Mutations in a minibinder against a Clostridium HTH domain-containing protein

A tyrosine on one of the target's helices stands out at this site, where it meets two helices of the starting binder. Methionines and other nonpolar residues lie nearby, along with two arginines and a loop carrying asparagine and serine. The target is an HTH domain-containing protein from Clostridium, possibly a single domain of it, and the binder has 83 residues and three helices.

Target sequence: MDNELMEMKALAESGLVGAYKKSYFVMAENSFIRNPKYNVYQKMVYLCLQSYAGIVGSCYPSKNTIAKDLNMSVRMVYNVLKQLEELGAIIIVNQIAENNRKKSNLYILCDVNKDTGDFIPESIEKFKELAEKPVKIKGK

Starting binder: QLEALLKQLAPTKEELRQFLREVEADIARNAAQLAAAEAEAGGGDDEEIEDYRHDQEFFEEMRELAQRRIEEVEAEEAARQHQ

In silico complex, binder last:
Amino acid sequence: MDNELMEMKALAESGLVGAYKKSYFVMAENSFIRNPKYNVYQKMVYLCLQSYAGIVGSCYPSKNTIAKDLNMSVRMVYNVLKQLEELGAIIIVNQIAENNRKKSNLYILCDVNKDTGDFIPESIEKFKELAEKPVKIKGK
Amino acid sequence: QLEALLKQLAPTKEELRQFLREVEADIARNAAQLAAAEAEAGGGDDEEIEDYRHDQEFFEEMRELAQRRIEEVEAEEAARQHQ
Repeated sequence: MDNELMEMKALAESGLVGAYKKSYFVMAENSFIRNPKYNVYQKMVYLCLQSYAGIVGSCYPSKNTIAKDLNMSVRMVYNVLKQLEELGAIIIVNQIAENNRKKSNLYILCDVNKDTGDFIPESIEKFKELAEKPVKIKGK
Repeated sequence: QLEALLKQLAPTKEELRQFLREVEADIARNAAQLAAAEAEAGGGDDEEIEDYRHDQEFFEEMRELAQRRIEEVEAEEAARQHQ
């Protein structure tokens, strides 16, 4: 396929987890913030993910980390993440350890069109295969 | 933090009123789900019940923030008209 897909697959297989935000500020497009297609909860969770992803465009905070950041229950975070996935805002890559224990997810964030505030599905289309099945972590 | 996010995400009175309608529906739905979970024989899943209670508090906090933001926006509008 191409180098970006292979690099993202390697990241998913690495089993990295991160609790630190990469930025205290999120540079969010005003067109997204003002887009009436998305509700306040969806915007809150997406911006939270963006604070961990920075310019890299992917991140792996736990659902508990997101819940604590936003004062939401883990159940609510899960539901909103699924809504974002259905809307095409993110790809959720489930990671599992060698012993089949589930790990925190890797989230790949879709780019936002700065003029319309809509997600640009082409920006993450190549990564969708990573979400078809859980990705088994290699090397331990 | 939540207040600052809401100020950014719903800056106008109309957006705040729409959000308020949405959160009131969320409160009603969550309260019904909590009542059903609490009524189940054997007490239901304690973790699930605690999540519903947490969500109820979250929605009620968001409702209070929205109401306060509407009052603030109305006060700002009144001050501009006074000038």

All structures, and all judgments of whether a change helps or harms binding, are computed rather than measured. Each candidate carries mutations in the binder and is compared with the working design, the best one so far, which is initially the starting binder.

The first candidate carries H54T and D55N, which are predicted to reduce binding sharply. In the working design, these helix 3 residues grip the target's loop: H54 hydrogen-bonds to N71 and D55 to S73, each reaching both side chain and backbone. Threonine is shorter than histidine, and asparagine lacks aspartate's charge, so either could loosen that grip. The candidate has no reliable modelled placement and is set aside.

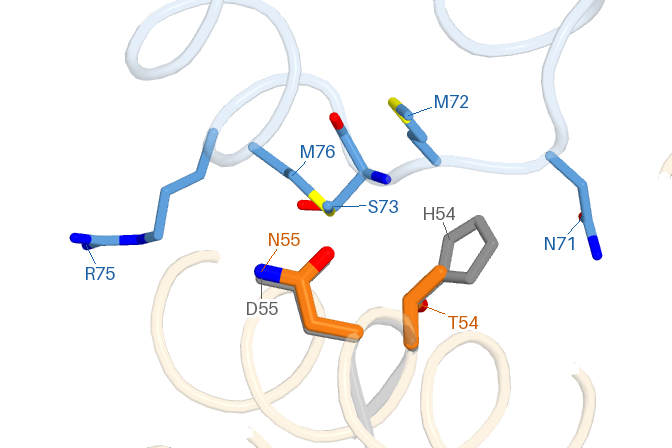
H54T and D55N overlaid on the earlier pose near target N71, S73 and R75, with old side chains gray, new ones orange and target residues blue. In every panel, a dashed line is a polar contact in that particular model; the text goes by what most predictions agree on, which may be fewer bonds.

With V23I and E64Q, the predicted interaction is severely undermined. V23 in helix 2 only grazes target Y41, and E64 in helix 3 has no consistent partner on the target. These contacts do not explain why such mild substitutions leave the complex unresolved, and neither is kept.

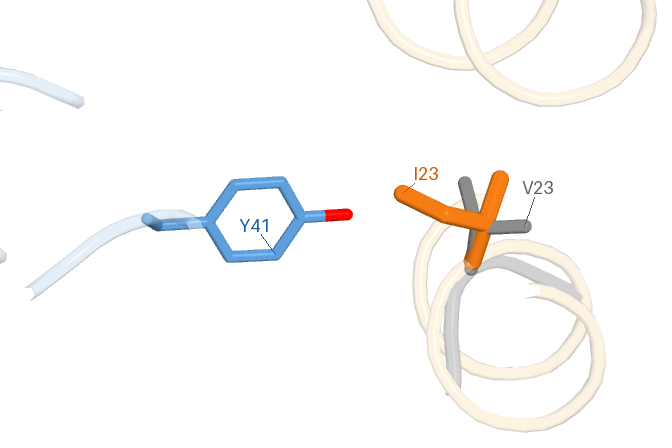
V23I overlaid on the earlier pose beside target Y41.

Following E48L and D51P, the target is expected to be bound far less well than by the working design. In helix 3, E48 forms a salt bridge with target R75, while D51 rests against target S73 and R75. Leucine cannot form that bridge, and proline, lacking a backbone NH, may distort the helix. No dependable binding geometry emerges, and both mutations are dropped.

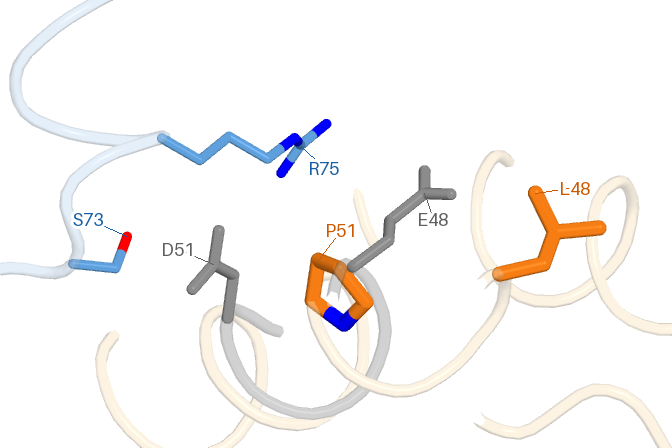
E48L and D51P with target S73 and R75.

Relative to the working design, the candidate with E22D and D26Q is predicted to bind much worse. Both positions are in helix 2, where E22 has no lasting target contact and D26 hydrogen-bonds to target Y41. A carboxylate is a good acceptor for a tyrosine hydroxyl, and the longer, neutral glutamine may serve less well. The candidate's position on the target is uncertain, and it is discarded.

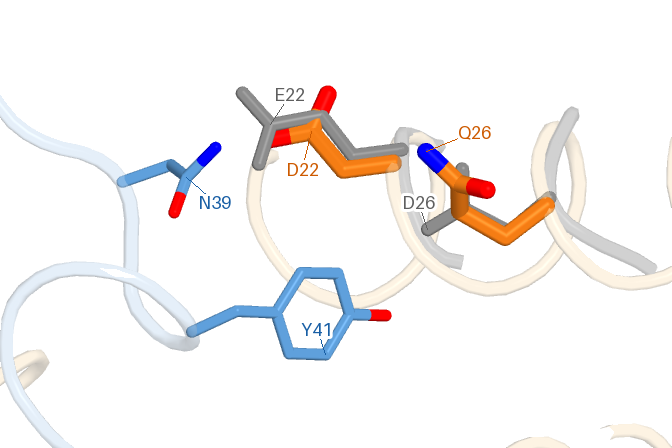
E22D and D26Q overlaid on the earlier pose near target N39 and Y41.

For predicted binding, L9V together with E22Q is highly beneficial. In helix 1, L9 lies against target I33 and K43, whereas the smaller V9 meets V40 and K43. Q22 lightly brushes target N39 and Y41, where the glutamate had no regular contact. Elsewhere in helix 1, L2 leaves target M44 and lies against L70, and Q8 touches target I33. Valine may let this helix settle more favorably, and a neutral amide may suit the edge of Y41, but the two effects cannot be separated. This candidate becomes the working design.

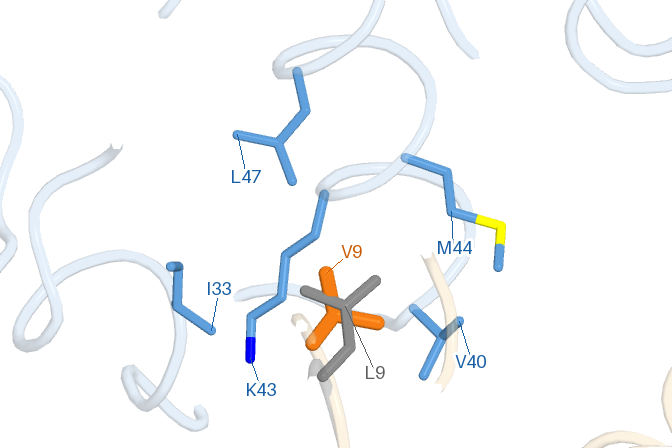
L9V among target I33, V40, K43, M44 and L47.

In this binder, L2R and F19L greatly reduce predicted binding. L2 lies against target L70, while R2 moves to target M44. In helix 2, F19 covers target V40 and Y41, but L19 reaches only V40. The contacts of binder Q8 with target I33 and binder M62 with target M44 also disappear. Losing the aromatic contact with Y41 and placing a charge beside a nonpolar surface are both plausible costs. The working design stays unchanged.

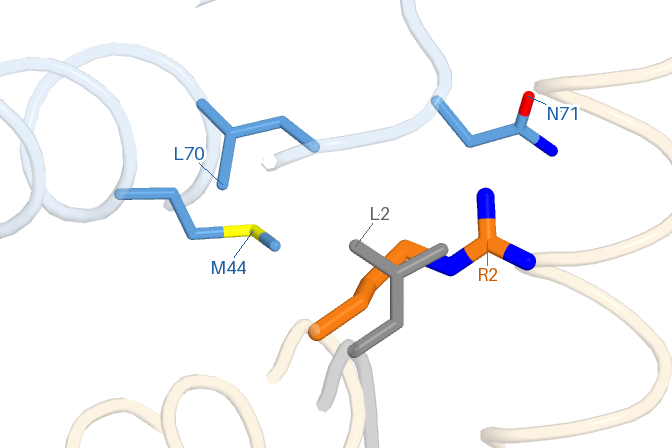
L2R with target M44, L70 and N71.

Owing to Q8E and V9M, the modelled interaction is badly undermined. Q8 sits against target I33, and V9 against target V40 and K43. Glutamate would bring a charge next to isoleucine, while methionine may be too long for the space that valine occupies. The model finds no convincing arrangement for this candidate, so Q8 and V9 remain.

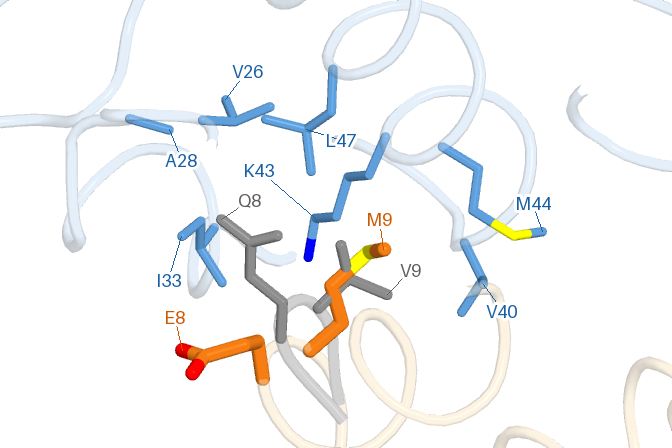
Q8E and V9M near target I33, V40, K43 and M44.

After T12I and Q22H, the target is predicted to be held much more weakly. T12, in the loop between helices 1 and 2, makes only glancing contact with target R34, as Q22 does with target N39 and Y41. Such light contacts say little about why the binder can no longer be placed reliably. Threonine may help cap the start of helix 2, which isoleucine cannot do. Neither mutation is retained.

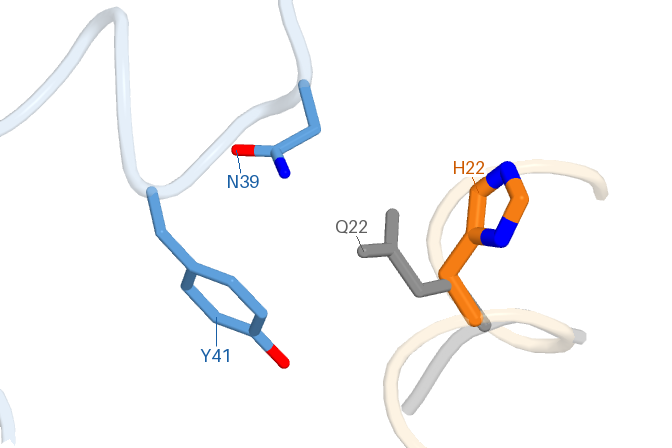
Q22H overlaid on the earlier pose near target N39 and Y41.

Compared with the working design, a binder carrying E15D and D55Y is expected to bind far worse. E15 in helix 2 lies along target R34 and forms a salt bridge with it, while D55 hydrogen-bonds to target S73 and touches M76. Aspartate preserves the charge at position 15 but shortens its reach, and tyrosine puts a bulky ring in place of a compact carboxylate. The complex is poorly defined, and the candidate is dropped.

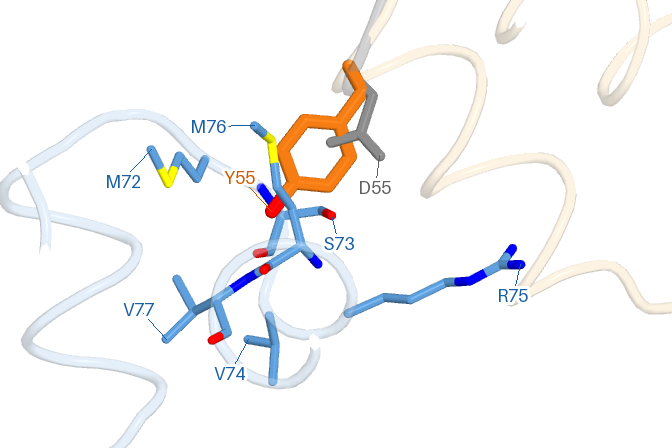
D55Y overlaid on the earlier pose near target S73, R75 and M76.

For binding to the target, L2Y with Q8I is computed to be very harmful. In the working design, L2 meets target L70 and Q8 meets target I33. Isoleucine would seem a reasonable partner for I33, so polarity alone does not account for the result. The larger ring or the branched side chain may fit poorly along helix 1, but no trustworthy structure is available to check this. Both are set aside.

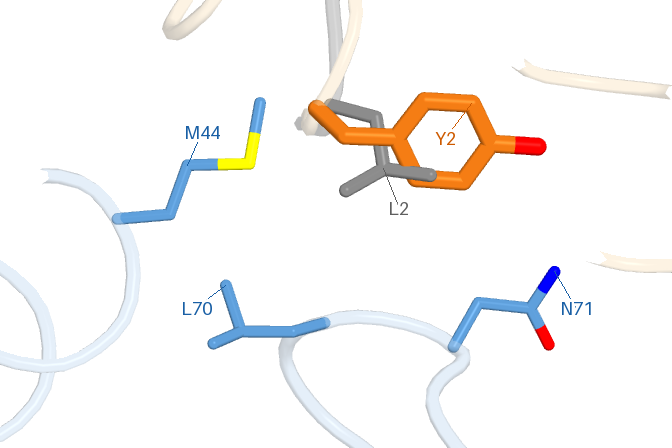
L2Y with target M44, L70 and N71.

The mutations F19E and R29E strongly reduce predicted binding. F19 covers target V40 and Y41, while R29, also in helix 2, has no persistent target contact. A carboxylate against that largely nonpolar patch is the likelier problem, although the charge reversal at position 29 could disturb the binder itself. The candidate has no well-supported docking position and is not kept.

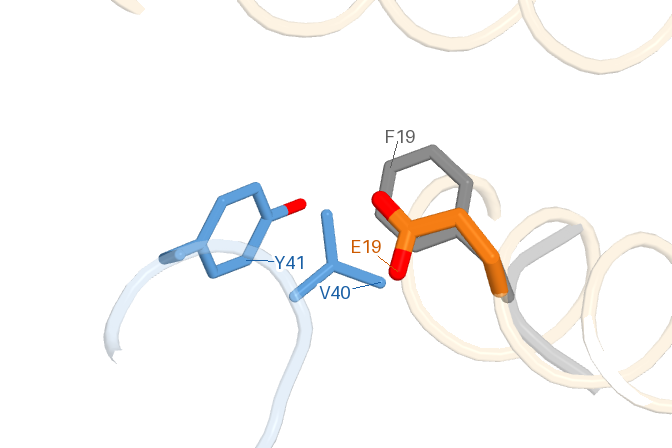
F19E overlaid on the earlier pose beside target V40 and Y41.

With L5M and F19H, the computed interaction is heavily undermined. L5 in helix 1 rests on target M44 and L47, and methionine would be a more flexible occupant there. Histidine keeps a ring at position 19 but is smaller and more polar. The binder's placement is again uncertain, and the pair is discarded. The leucine, glutamate and histidine results are all consistent with target V40 and Y41 favoring a large nonpolar ring, though each includes a second mutation.

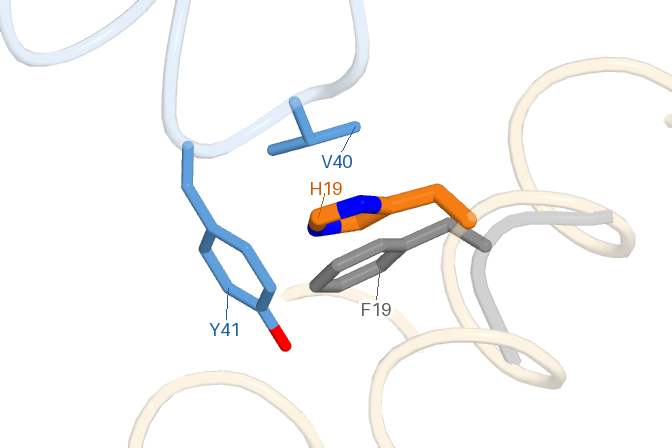
F19H overlaid on the earlier pose beside target V40 and Y41.

Following D55E and F58Y, the target is expected to be bound much less tightly. D55 hydrogen-bonds to target S73, and F58, a turn further along helix 3, nestles among target Y41, M72 and M76. The longer glutamate may overshoot the serine, and tyrosine's hydroxyl may be hard to accommodate among methionines. No credible complex is obtained, so the working design stands.

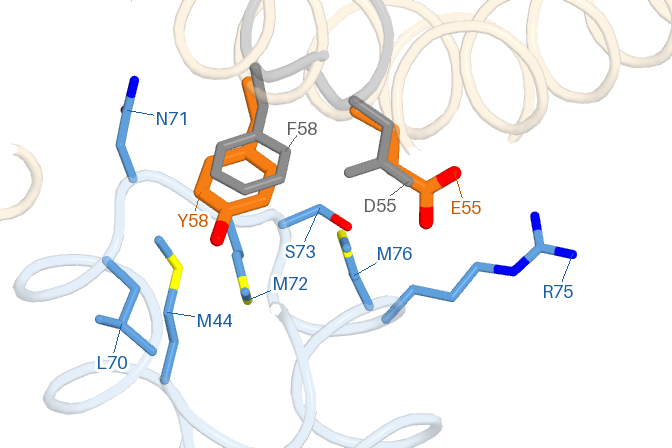
D55E and F58Y overlaid on the earlier pose near target M72, S73 and M76.

Against the working design, the candidate with L5I and F59T is predicted to bind far worse. L5 contacts target M44 and L47, and F59 in helix 3 contacts target Y41 and M76. Threonine would leave much of the ring's space empty, and both new residues branch close to the backbone, which helices tend to disfavor. The binding geometry is unresolved, and neither mutation goes forward.

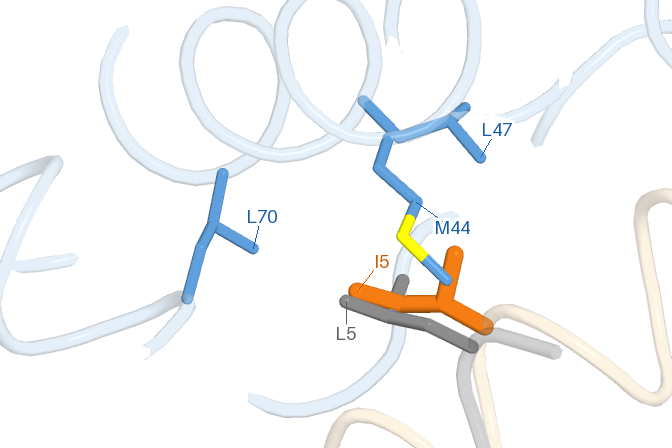
L5I overlaid on the earlier pose near target M44, L47 and L70.

For predicted binding, the combination of D51G and H54T is beneficial. D51 lies against target S73 and R75, which G51 only skims. H54 hydrogen-bonds to the backbone of target N71 and touches S73, whereas T54 sits against M72 and S73. Binder E61 also loses its hydrogen bond to target N71. In exchange, binder L2, D55 and F58 gain close contacts with target N71, S73 and M44, respectively, and D55 forms a salt bridge with target R75.

Smaller side chains may allow helix 3 to sit more snugly on the loop. H54T also appears in the unsuccessful first candidate, which casts suspicion on D55N there, although the backgrounds differ. The candidate with D51G and H54T becomes the working design.

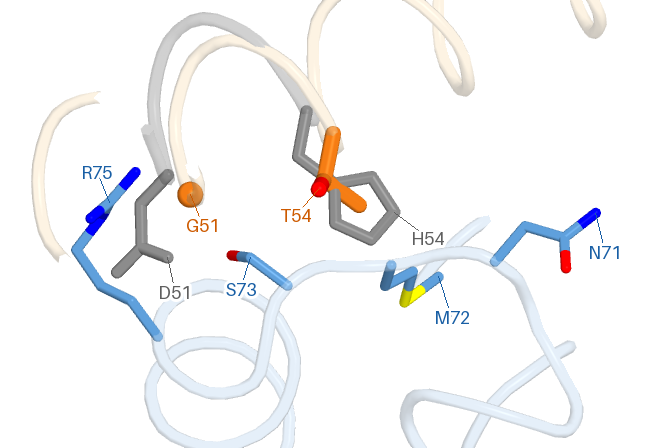
D51G and H54T with target N71, M72, S73 and R75.

In this binder, E15Y and D55E markedly reduce predicted binding. Tyrosine cannot reproduce the salt bridge from E15 to target R34. D55 now hydrogen-bonds to the side chain and backbone of target S73, touches M76 and pairs with R75, an arrangement that probably depends on length as well as charge. The model cannot settle on a placement, and both mutations are dropped.

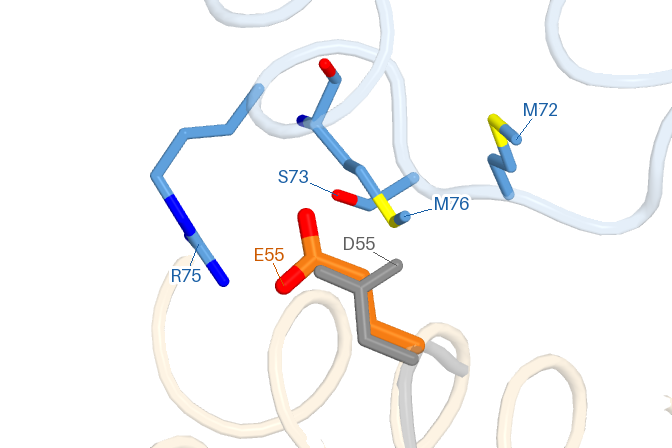
D55E overlaid on the earlier pose near target S73, R75 and M76.

With Q8G and G51D, the predicted interaction is greatly undermined. Glycine removes the side chain that meets target I33 and may destabilize helix 1. Aspartate returns bulk to position 51, where glycine just skirts target S73 and R75. Earlier working designs accommodate D51, so Q8G or a poor match between D51 and T54 may be responsible. The complex is too uncertain to distinguish these explanations, and the candidate is set aside.

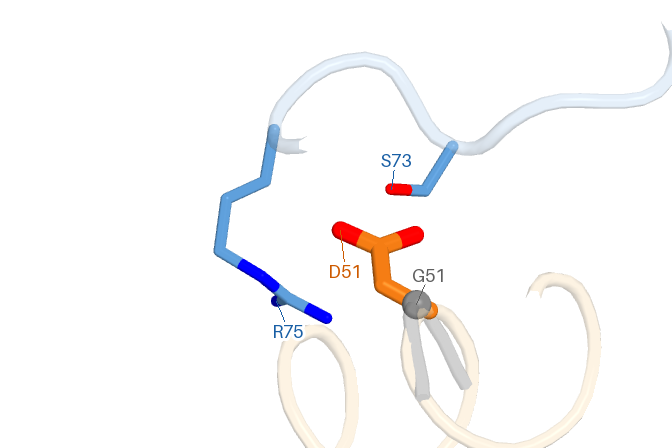
G51D overlaid on the earlier pose near target S73 and R75.

The best design overall carries L9V, E22Q, D51G and H54T. It is predicted to bind far better than the starting binder, and its interface is modelled with confidence.

Final binder: QLEALLKQVAPTKEELRQFLRQVEADIARNAAQLAAAEAEAGGGDDEEIEGYRTDQEFFEEMRELAQRRIEEVEAEEAARQHQ

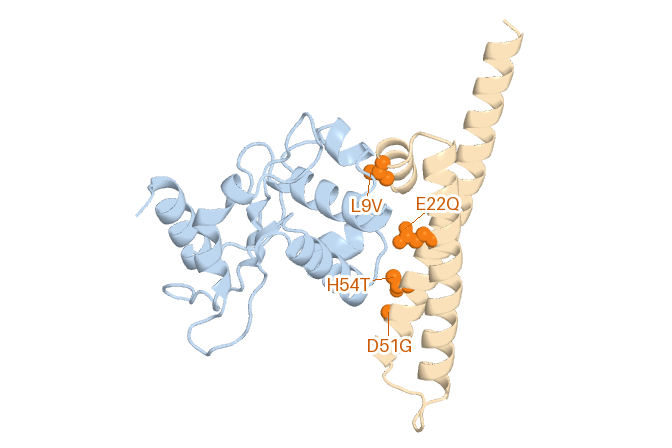
The final complex, with the target pale blue, the binder pale orange and side chains that differ from the start as orange spheres.

The predictions favor a binder that surrounds target Y41, with phenylalanines at positions 19, 58 and 59, an aspartate at 26 to accept a hydrogen bond, and a neutral glutamine at 22. The same rings cover target V40, M44, M72 and M76, with binder M62 also meeting M44. Along helix 1, they favor aliphatic residues: L2 against target L70, L5 against M44 and L47, and a compact V9 against V40 and K43, with Q8 beside target I33.

At the charged parts of the site, the favored partners are a glutamate at 15 for target R34 and an aspartate at 55 for target S73 and R75, accompanied by small residues at 51 and 54. The predictions argue against smaller or more polar replacements for the phenylalanines, changes in the length or charge of the acids at 15, 26 and 55, bulkier residues at 2 and 9, and proline within helix 3. Because the mutations come in pairs, each preference for a single position remains an inference.